Mutating a minibinder against a Nocardia carbohydrate-binding module

The target, a family 14 carbohydrate-binding module protein: MLAGSSSALAAGPGLDVAAFSCPHPDGLFPYPGDVTRYFQCSNNVPTVQRCPDGLNWNPTGQYCDWPASAGAVAGARQR

The starting binder, 68 residues long: SKLKRAAEELIRFVKENGLSDEEELRRKVHEVVREMRKNGFSPFVITELMEAALSAEALIRFLEKLLQ

Backbone model:
Amino acid sequence: MLAGSSSALAAGPGLDVAAFSCPHPDGLFPYPGDVTRYFQCSNNVPTVQRCPDGLNWNPTGQYCDWPASAGAVAGARQR
Amino acid sequence: SKLKRAAEELIRFVKENGLSDEEELRRKVHEVVREMRKNGFSPFVITELMEAALSAEALIRFLEKLLQ
Repeated sequence: MLAGSSSALAAGPGLDVAAFSCPHPDGLFPYPGDVTRYFQCSNNVPTVQRCPDGLNWNPTGQYCDWPASAGAVAGARQR
Repeated sequence: SKLKRAAEELIRFVKENGLSDEEELRRKVHEVVREMRKNGFSPFVITELMEAALSAEALIRFLEKLLQ
């Protein structure tokens, strides 16, 4: 089922959107290897979107969120 | 409405505390986000809220516009 879980076999990091295959025709999906980006799919056409500075993609909530809440690793003192 | 109440509470909190109590700020912002999702707001508008929440003044301005 599609309930916010995404396991898209996307292209590696970088700018190669052409290798990303949309898991569904429409939706927002994590960008592998870069928490500051996400894919937006419209009619099976992916585009790369970027979170505003200081925010990371929250794949569960499907919005750009503070790193501590987006699932980013809290390995440093302050985020 | 619950969205209106959550937004008004967040405005009051930020006017009193600024952004200094990060844990409580995050909880209150996420409550507004949850209510916005229930009311059909797009992920892009919710991301705008999160961007505004990086500044006390911008957050209050965003929320006041939301309540118009």

The target site combines strand residues, including Leu28, Tyr38, Gln40 and Tyr63 through Asp65, with loop residues such as Pro52, Gly61 and Trp66. The binder meets it with its second and third helices. All structures and outcomes here are computed predictions, and none is a laboratory measurement. Each variant mutates the incumbent, the best binder so far, and is compared with it.

1. Could Leu25 to Ala boost predicted affinity? This second-helix leucine has no steady contact with the target. No, predicted binding stays about level, and the incumbent stands. Alanine makes no steady contact either, so the interface appears to lose nothing.

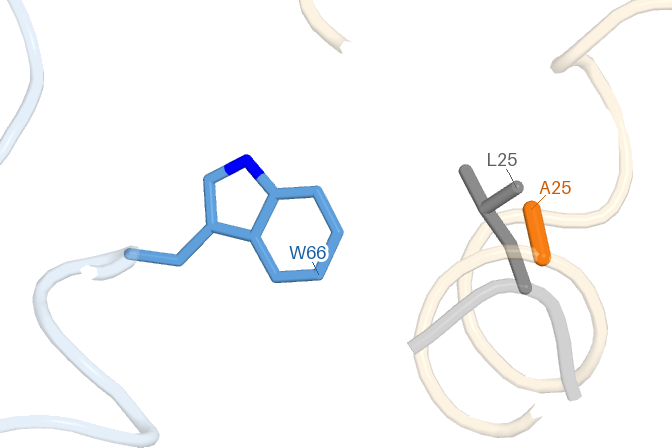
Leu25 to Ala near target Trp66, with the old side chain gray, the new one orange and the target blue. These views use one predicted model apiece and draw its polar contacts as dashes; only those that persist from model to model count as bonds in the text.

2. Is Val33 to Ser a neutral change? The valine, in the second helix, rests against target Tyr63. No, it is predicted to be detrimental. Serine hydrogen-bonds to Tyr63, while binder Met50 loses contact with target Trp66. The polar bond seems a poor substitute for nonpolar contact with the ring.

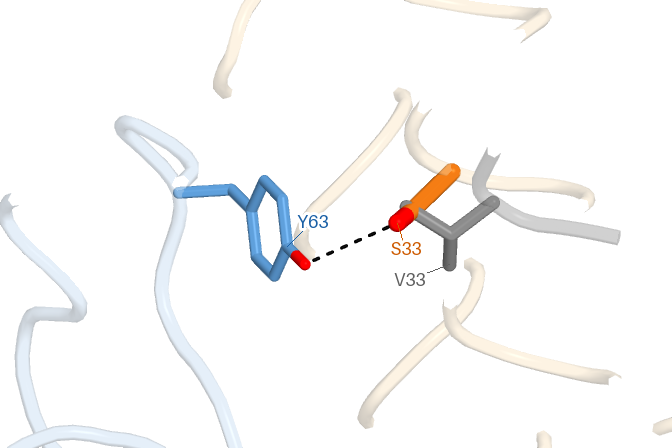
Val33 to Ser beside target Tyr63.

3. What does Arg37 to Lys do? This second-helix arginine touches target Gly61 and hydrogen-bonds to its backbone. The mutation strengthens predicted binding, and the variant becomes the incumbent. Lysine keeps the bond and now lies against target Tyr63, perhaps because its slimmer chain fits more easily along the ring.

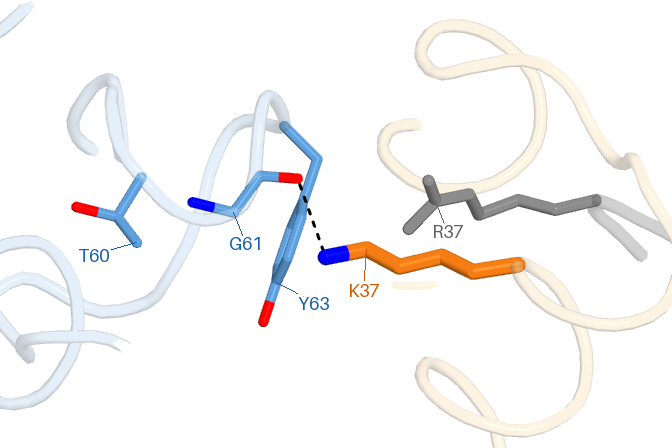
Arg37 to Lys with target Thr60, Gly61 and Tyr63.

4. Could Arg27 to His improve modelled binding? From the second helix, the arginine only grazes target Arg79. No, modelled binding hardly moves, and the incumbent stays. Histidine has no steady partner, and so faint a contact between like charges was probably worth little.

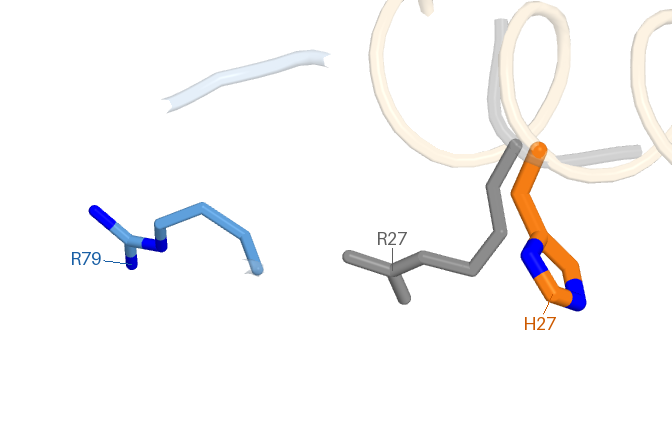
Arg27 to His near target Arg79.

5. Is Leu54 to Val neutral? This third-helix leucine brushes target Asp53, Leu55 and Trp66. No, binding is expected to weaken. Valine makes no steady contact. Its shorter reach may matter, as may its branching at the beta carbon, which helices tolerate poorly.

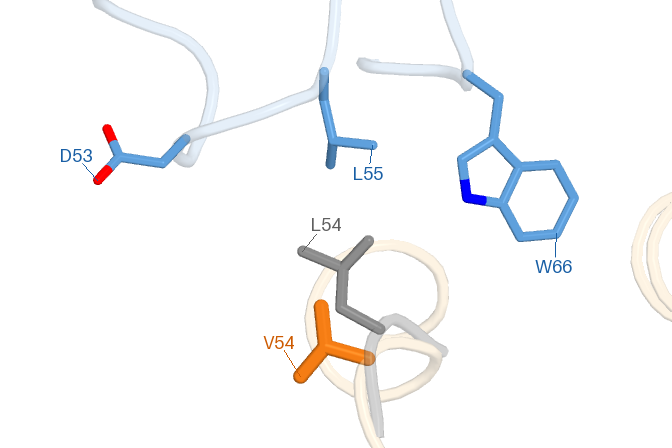
Leu54 to Val with target Asp53, Leu55 and Trp66.

6. What does Val33 to Ala do? This trims the side chain that sits on target Tyr63. Predicted binding falls sharply. Alanine still touches the ring and binder His30 gains contact with target Asp65, but binder Lys37 slips off Tyr63. Valine's bulk may both cover the ring and help seat the lysine.

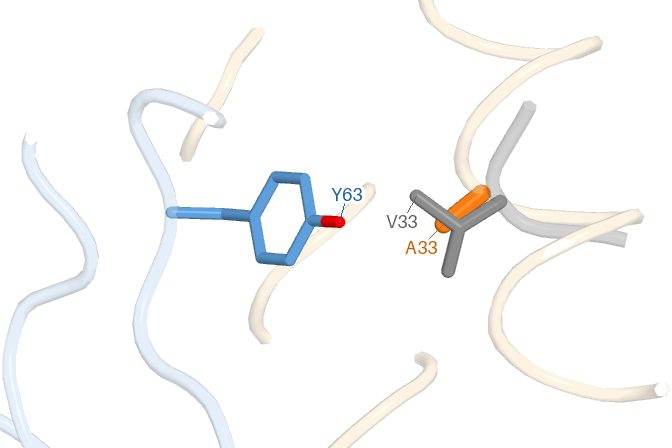
Val33 to Ala beside target Tyr63.

7. Could Val33 to Pro tighten the modelled interaction? Again the residue replaced is the valine against target Tyr63. No, it is predicted to reduce binding. Proline touches Tyr63 and binder His30 gains contact with target Asp65, but binder Lys37 and Phe44 lose target Tyr63 and Leu28, respectively. Lacking a backbone amide hydrogen, proline may distort the helix.

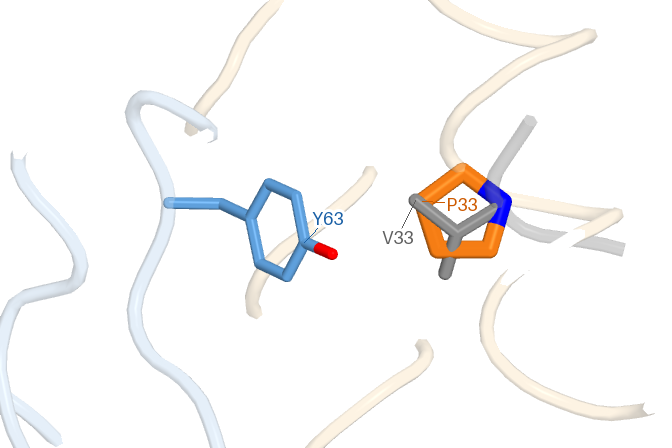
Val33 to Pro beside target Tyr63.

8. Are Lys37 to Leu, Phe44 to Leu and Glu51 to Gln neutral together? Lys37 bonds to target Gly61 and touches Tyr63; in the third helix, Phe44 meets target Leu28 and Gln40, and Glu51 meets Pro52. No, the predicted loss is large. Gln51 keeps its contact, but Leu37 only skims Gly61 and Leu44 only skims target Tyr38. The missing hydrogen bond and aromatic ring are both plausible causes.

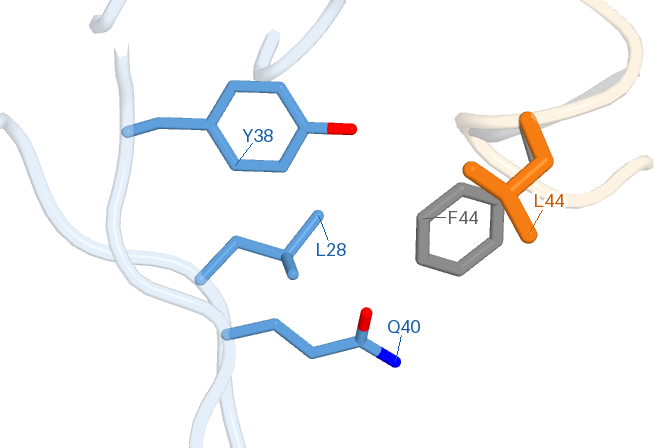
Phe44 to Leu with target Leu28, Tyr38 and Gln40.

9. What does Ala53 to Gly do? This third-helix alanine sits against target Trp66. Computed binding weakens. Glycine hardly reaches the ring, and binder His30 loses it too. New contacts from binder Leu25 and Met50 to Trp66, and from Leu54 to target Leu55, do not compensate. Glycine probably leaves a gap and loosens the helix.

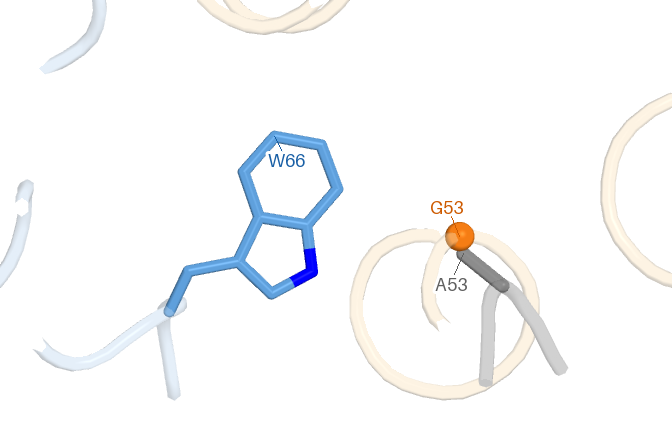
Ala53 to Gly beside target Trp66.

10. Could Ile46 to Leu raise computed affinity? The isoleucine, in the third helix, packs against target Tyr63. Yes, it is predicted to boost binding, and this variant takes over as incumbent. Leucine has the same partner, so the contacts do not explain the gain. Its branch lies farther from the backbone, which may suit both helix and ring.

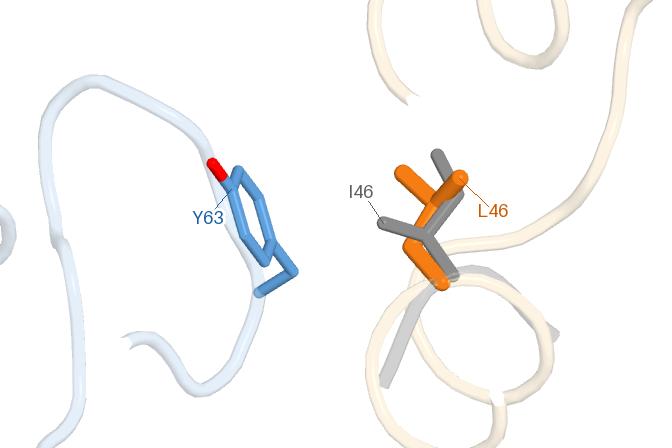
Ile46 to Leu beside target Tyr63.

11. Is Met50 to Trp neutral? From the third helix, methionine spans target Tyr63, Cys64, Asp65 and Trp66. No, it is predicted to be highly detrimental. The binder can no longer be placed on the target with confidence, so its contacts are uncertain. A rigid double ring is probably too large for this central spot.

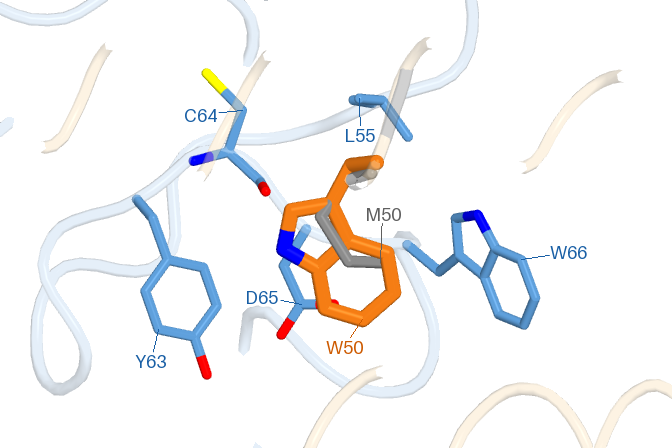
Met50 to Trp with target Leu55 and Tyr63 through Trp66.

12. What does Met50 to Asn do? A small polar residue replaces the methionine lying across target Tyr63 through Trp66. Predicted binding drops steeply. Asn50 touches target Leu55 and hydrogen-bonds with Cys64, Asp65 and Trp66, but leaves Tyr63. Binder Leu25 and Ala53 gain contact with Trp66 while His30 loses it. Hydrogen bonds apparently cannot replace a flexible, nonpolar filling here.

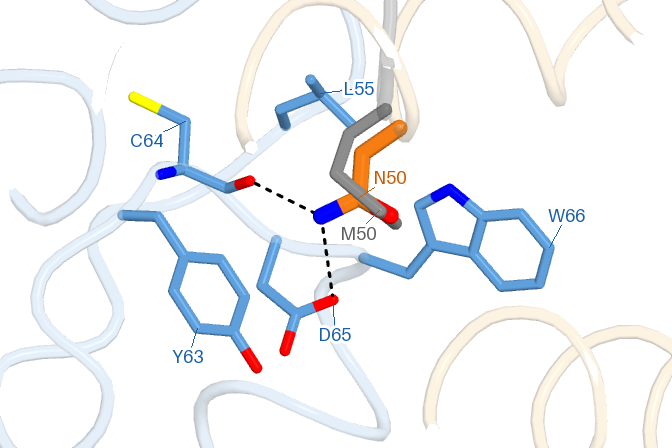
Met50 to Asn with target Leu55 and Tyr63 through Trp66.

13. Could Leu46 to Val enhance predicted binding? The leucine currently rests on target Tyr63. No, modelled binding declines. Valine still meets the ring, and binder Ala53 gains contact with target Trp66. Since leucine outdoes both valine and isoleucine, beta branching may be the shared drawback.

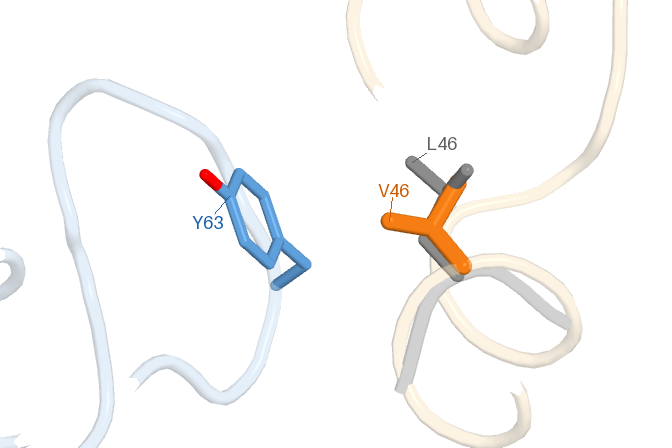
Leu46 to Val beside target Tyr63.

14. Are Leu25 to Phe, Glu51 to Ala and Leu54 to Arg neutral together? Leu25 has no steady partner, Glu51 touches target Pro52, and Leu54 grazes target Asp53 and Trp66. No, they are predicted to be beneficial, and all three enter the incumbent. Phe25 reaches Trp66, Ala51 keeps Pro52, and Arg54 just brushes Asp53. Binder Lys37 gains packing with target Gly61, while Met50 loses target Cys64. The aromatic contact may help, as may a more positive charge near Asp53, but no mutation can be credited alone.

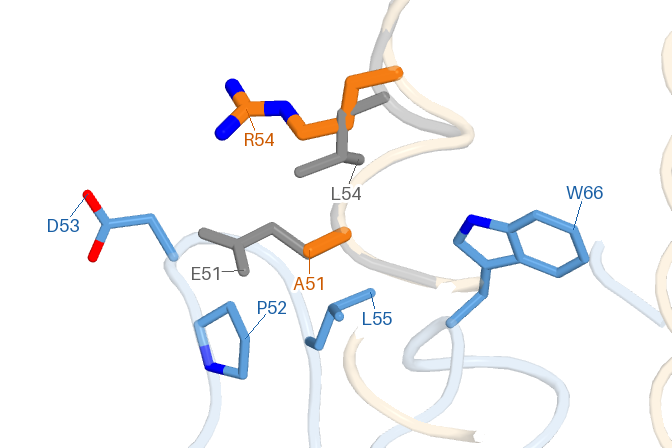
Glu51 to Ala and Leu54 to Arg with target Pro52, Asp53, Leu55 and Trp66.

15. What does Ala53 to Ile do? In this incumbent, the alanine makes only light contact with target Trp66. Expected binding weakens greatly. Isoleucine does pack against the ring, so the contacts alone give no explanation. With glycine also unfavorable, the space may suit a methyl group and little more.

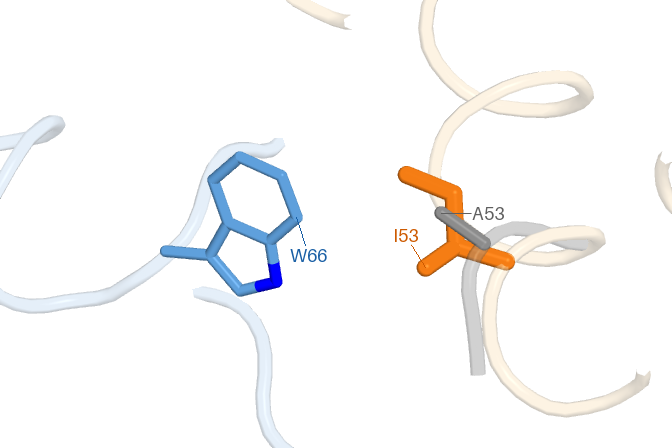
Ala53 to Ile beside target Trp66.

16. Could Phe25 to Leu, Lys37 to Met and Ala51 to Met boost expected affinity? Phe25 touches target Trp66, Lys37 bonds to Gly61 and lies against it and Tyr63, and Ala51 meets Pro52. No, predicted binding is much weaker. Leu25 loses Trp66, although binder Ala53 gains it, and Met51 keeps Pro52. Met37 retains the packing without the hydrogen bond. Either lost interaction could contribute.

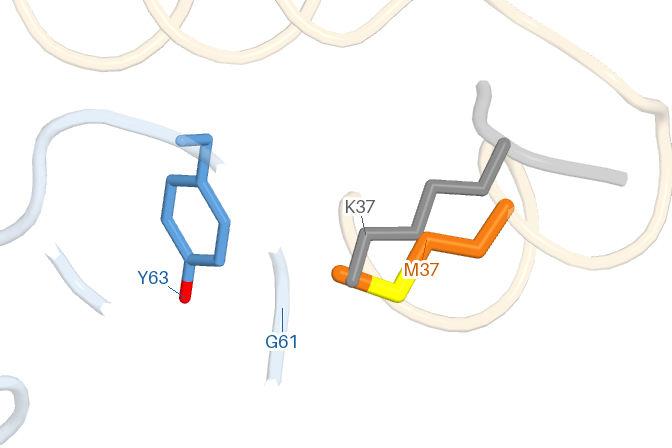
Lys37 to Met with target Gly61 and Tyr63.

17. Is His30 to Lys neutral? This second-helix histidine hydrogen-bonds to target Asp65 and leans on Trp66. Yes, predicted binding is about the same, so the incumbent keeps histidine. Lysine forms a salt bridge with Asp65, bonds to target Tyr63 and Ser69, and still touches Trp66, but binder Phe25 loses that ring. The gains and the loss may cancel.

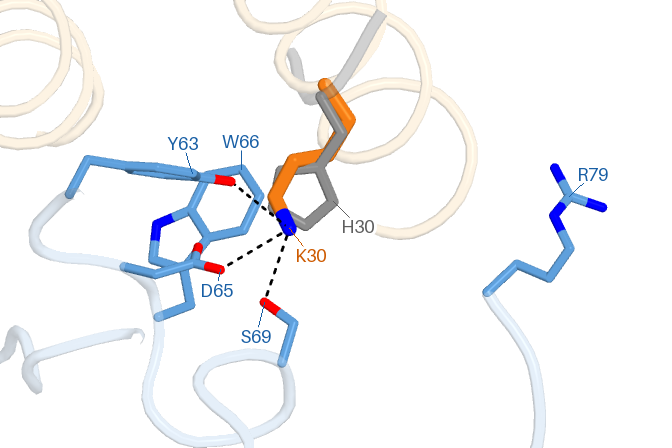
His30 to Lys with target Tyr63, Asp65, Trp66, Ser69 and Arg79.

18. What do Glu23 to Asp, His30 to Leu and Leu46 to Val do? Glu23, in the second helix, has no steady partner; His30 engages target Asp65 and Trp66, and Leu46 meets Tyr63. They weaken computed binding severely. Asp23 stays clear of the target and Val46 keeps Tyr63, but Leu30 merely grazes that tyrosine, and binder Lys37 stops packing against target Gly61. Val46 was already unfavorable alone, and leaving Asp65 without its polar partner probably adds to the cost.

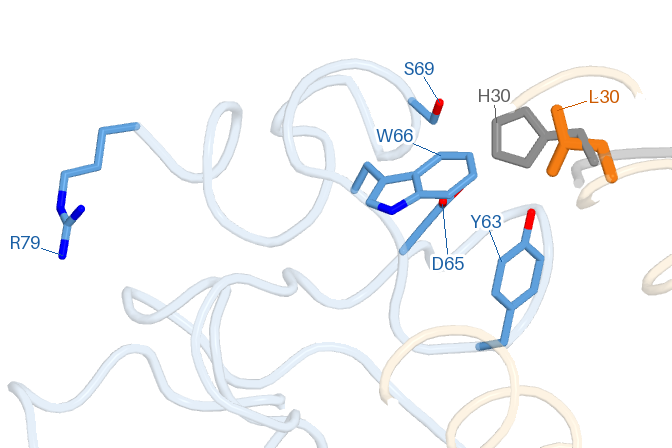
His30 to Leu with target Tyr63, Asp65, Trp66, Ser69 and Arg79.

19. Could Arg26 to Lys, Lys37 to Glu and Ala51 to Asn improve predicted affinity? Arg26, in the second helix, lies on target Trp66, Lys37 engages Gly61 and Tyr63, and Ala51 touches Pro52. No, they are expected to reduce binding. Lys26 and Asn51 keep those partners, binder Met50 regains target Cys64, and Arg54 bonds to the backbone of target Asp53. Glu37, however, hardly reaches Gly61 or Tyr63. A carboxylate cannot donate a hydrogen bond to a backbone carbonyl, making it a suspect, though it is not tested alone.

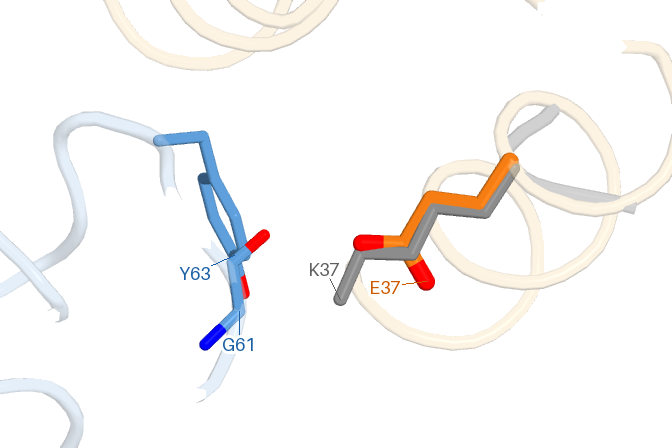
Lys37 to Glu with target Gly61 and Tyr63.

The best design is variant 14, which carries Leu25 to Phe, Arg37 to Lys, Ile46 to Leu, Glu51 to Ala and Leu54 to Arg. It is predicted to bind far better than the starting binder, with a confidently modelled interface.

Its sequence: SKLKRAAEELIRFVKENGLSDEEEFRRKVHEVVREMKKNGFSPFVLTELMAAARSAEALIRFLEKLLQ

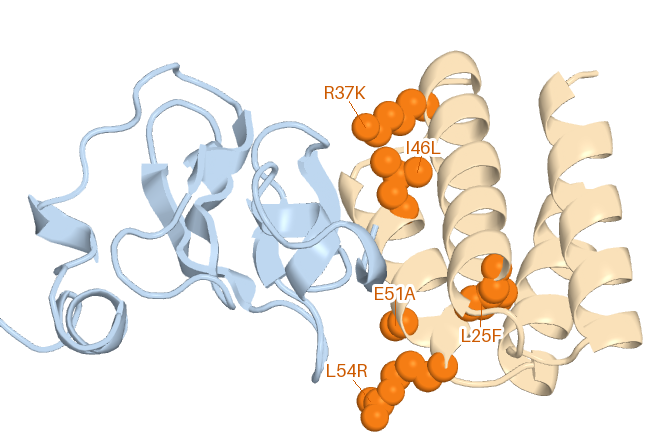
The final complex, with the target pale blue, the binder pale orange and the side chains that differ from the start as orange spheres.

The predictions favor close, mostly nonpolar coverage of target Tyr63 and Trp66. On the binder, that means flexible methionine at 50 spanning both rings, valine at 33 and leucine at 46 against Tyr63, and a small alanine at 53 beside Trp66. Binder Phe25, Arg26 and Val29 also line Trp66, while Phe44 covers target Leu28, Tyr38 and Gln40, though none is mutated alone in that role. Binder Pro43 and Thr47, which meet target Leu28 and Cys64 respectively, remain untested.

Around this core, the predictions favor hydrogen-bond donors: lysine at binder position 37 for the backbone of target Gly61, and histidine or lysine at 30 for target Asp65. Every variant that gives up either bond fares worse, though always with other mutations present. Binder Ala51 and Arg54 are supported only as a set with Phe25.

The substitutions to avoid in the binder are tryptophan or asparagine at 50, serine, alanine or proline at 33, glycine or isoleucine at 53, and valine at 46 or 54. In these models, extra hydrogen bonds do not make up for a poorer fit against the target's aromatic rings.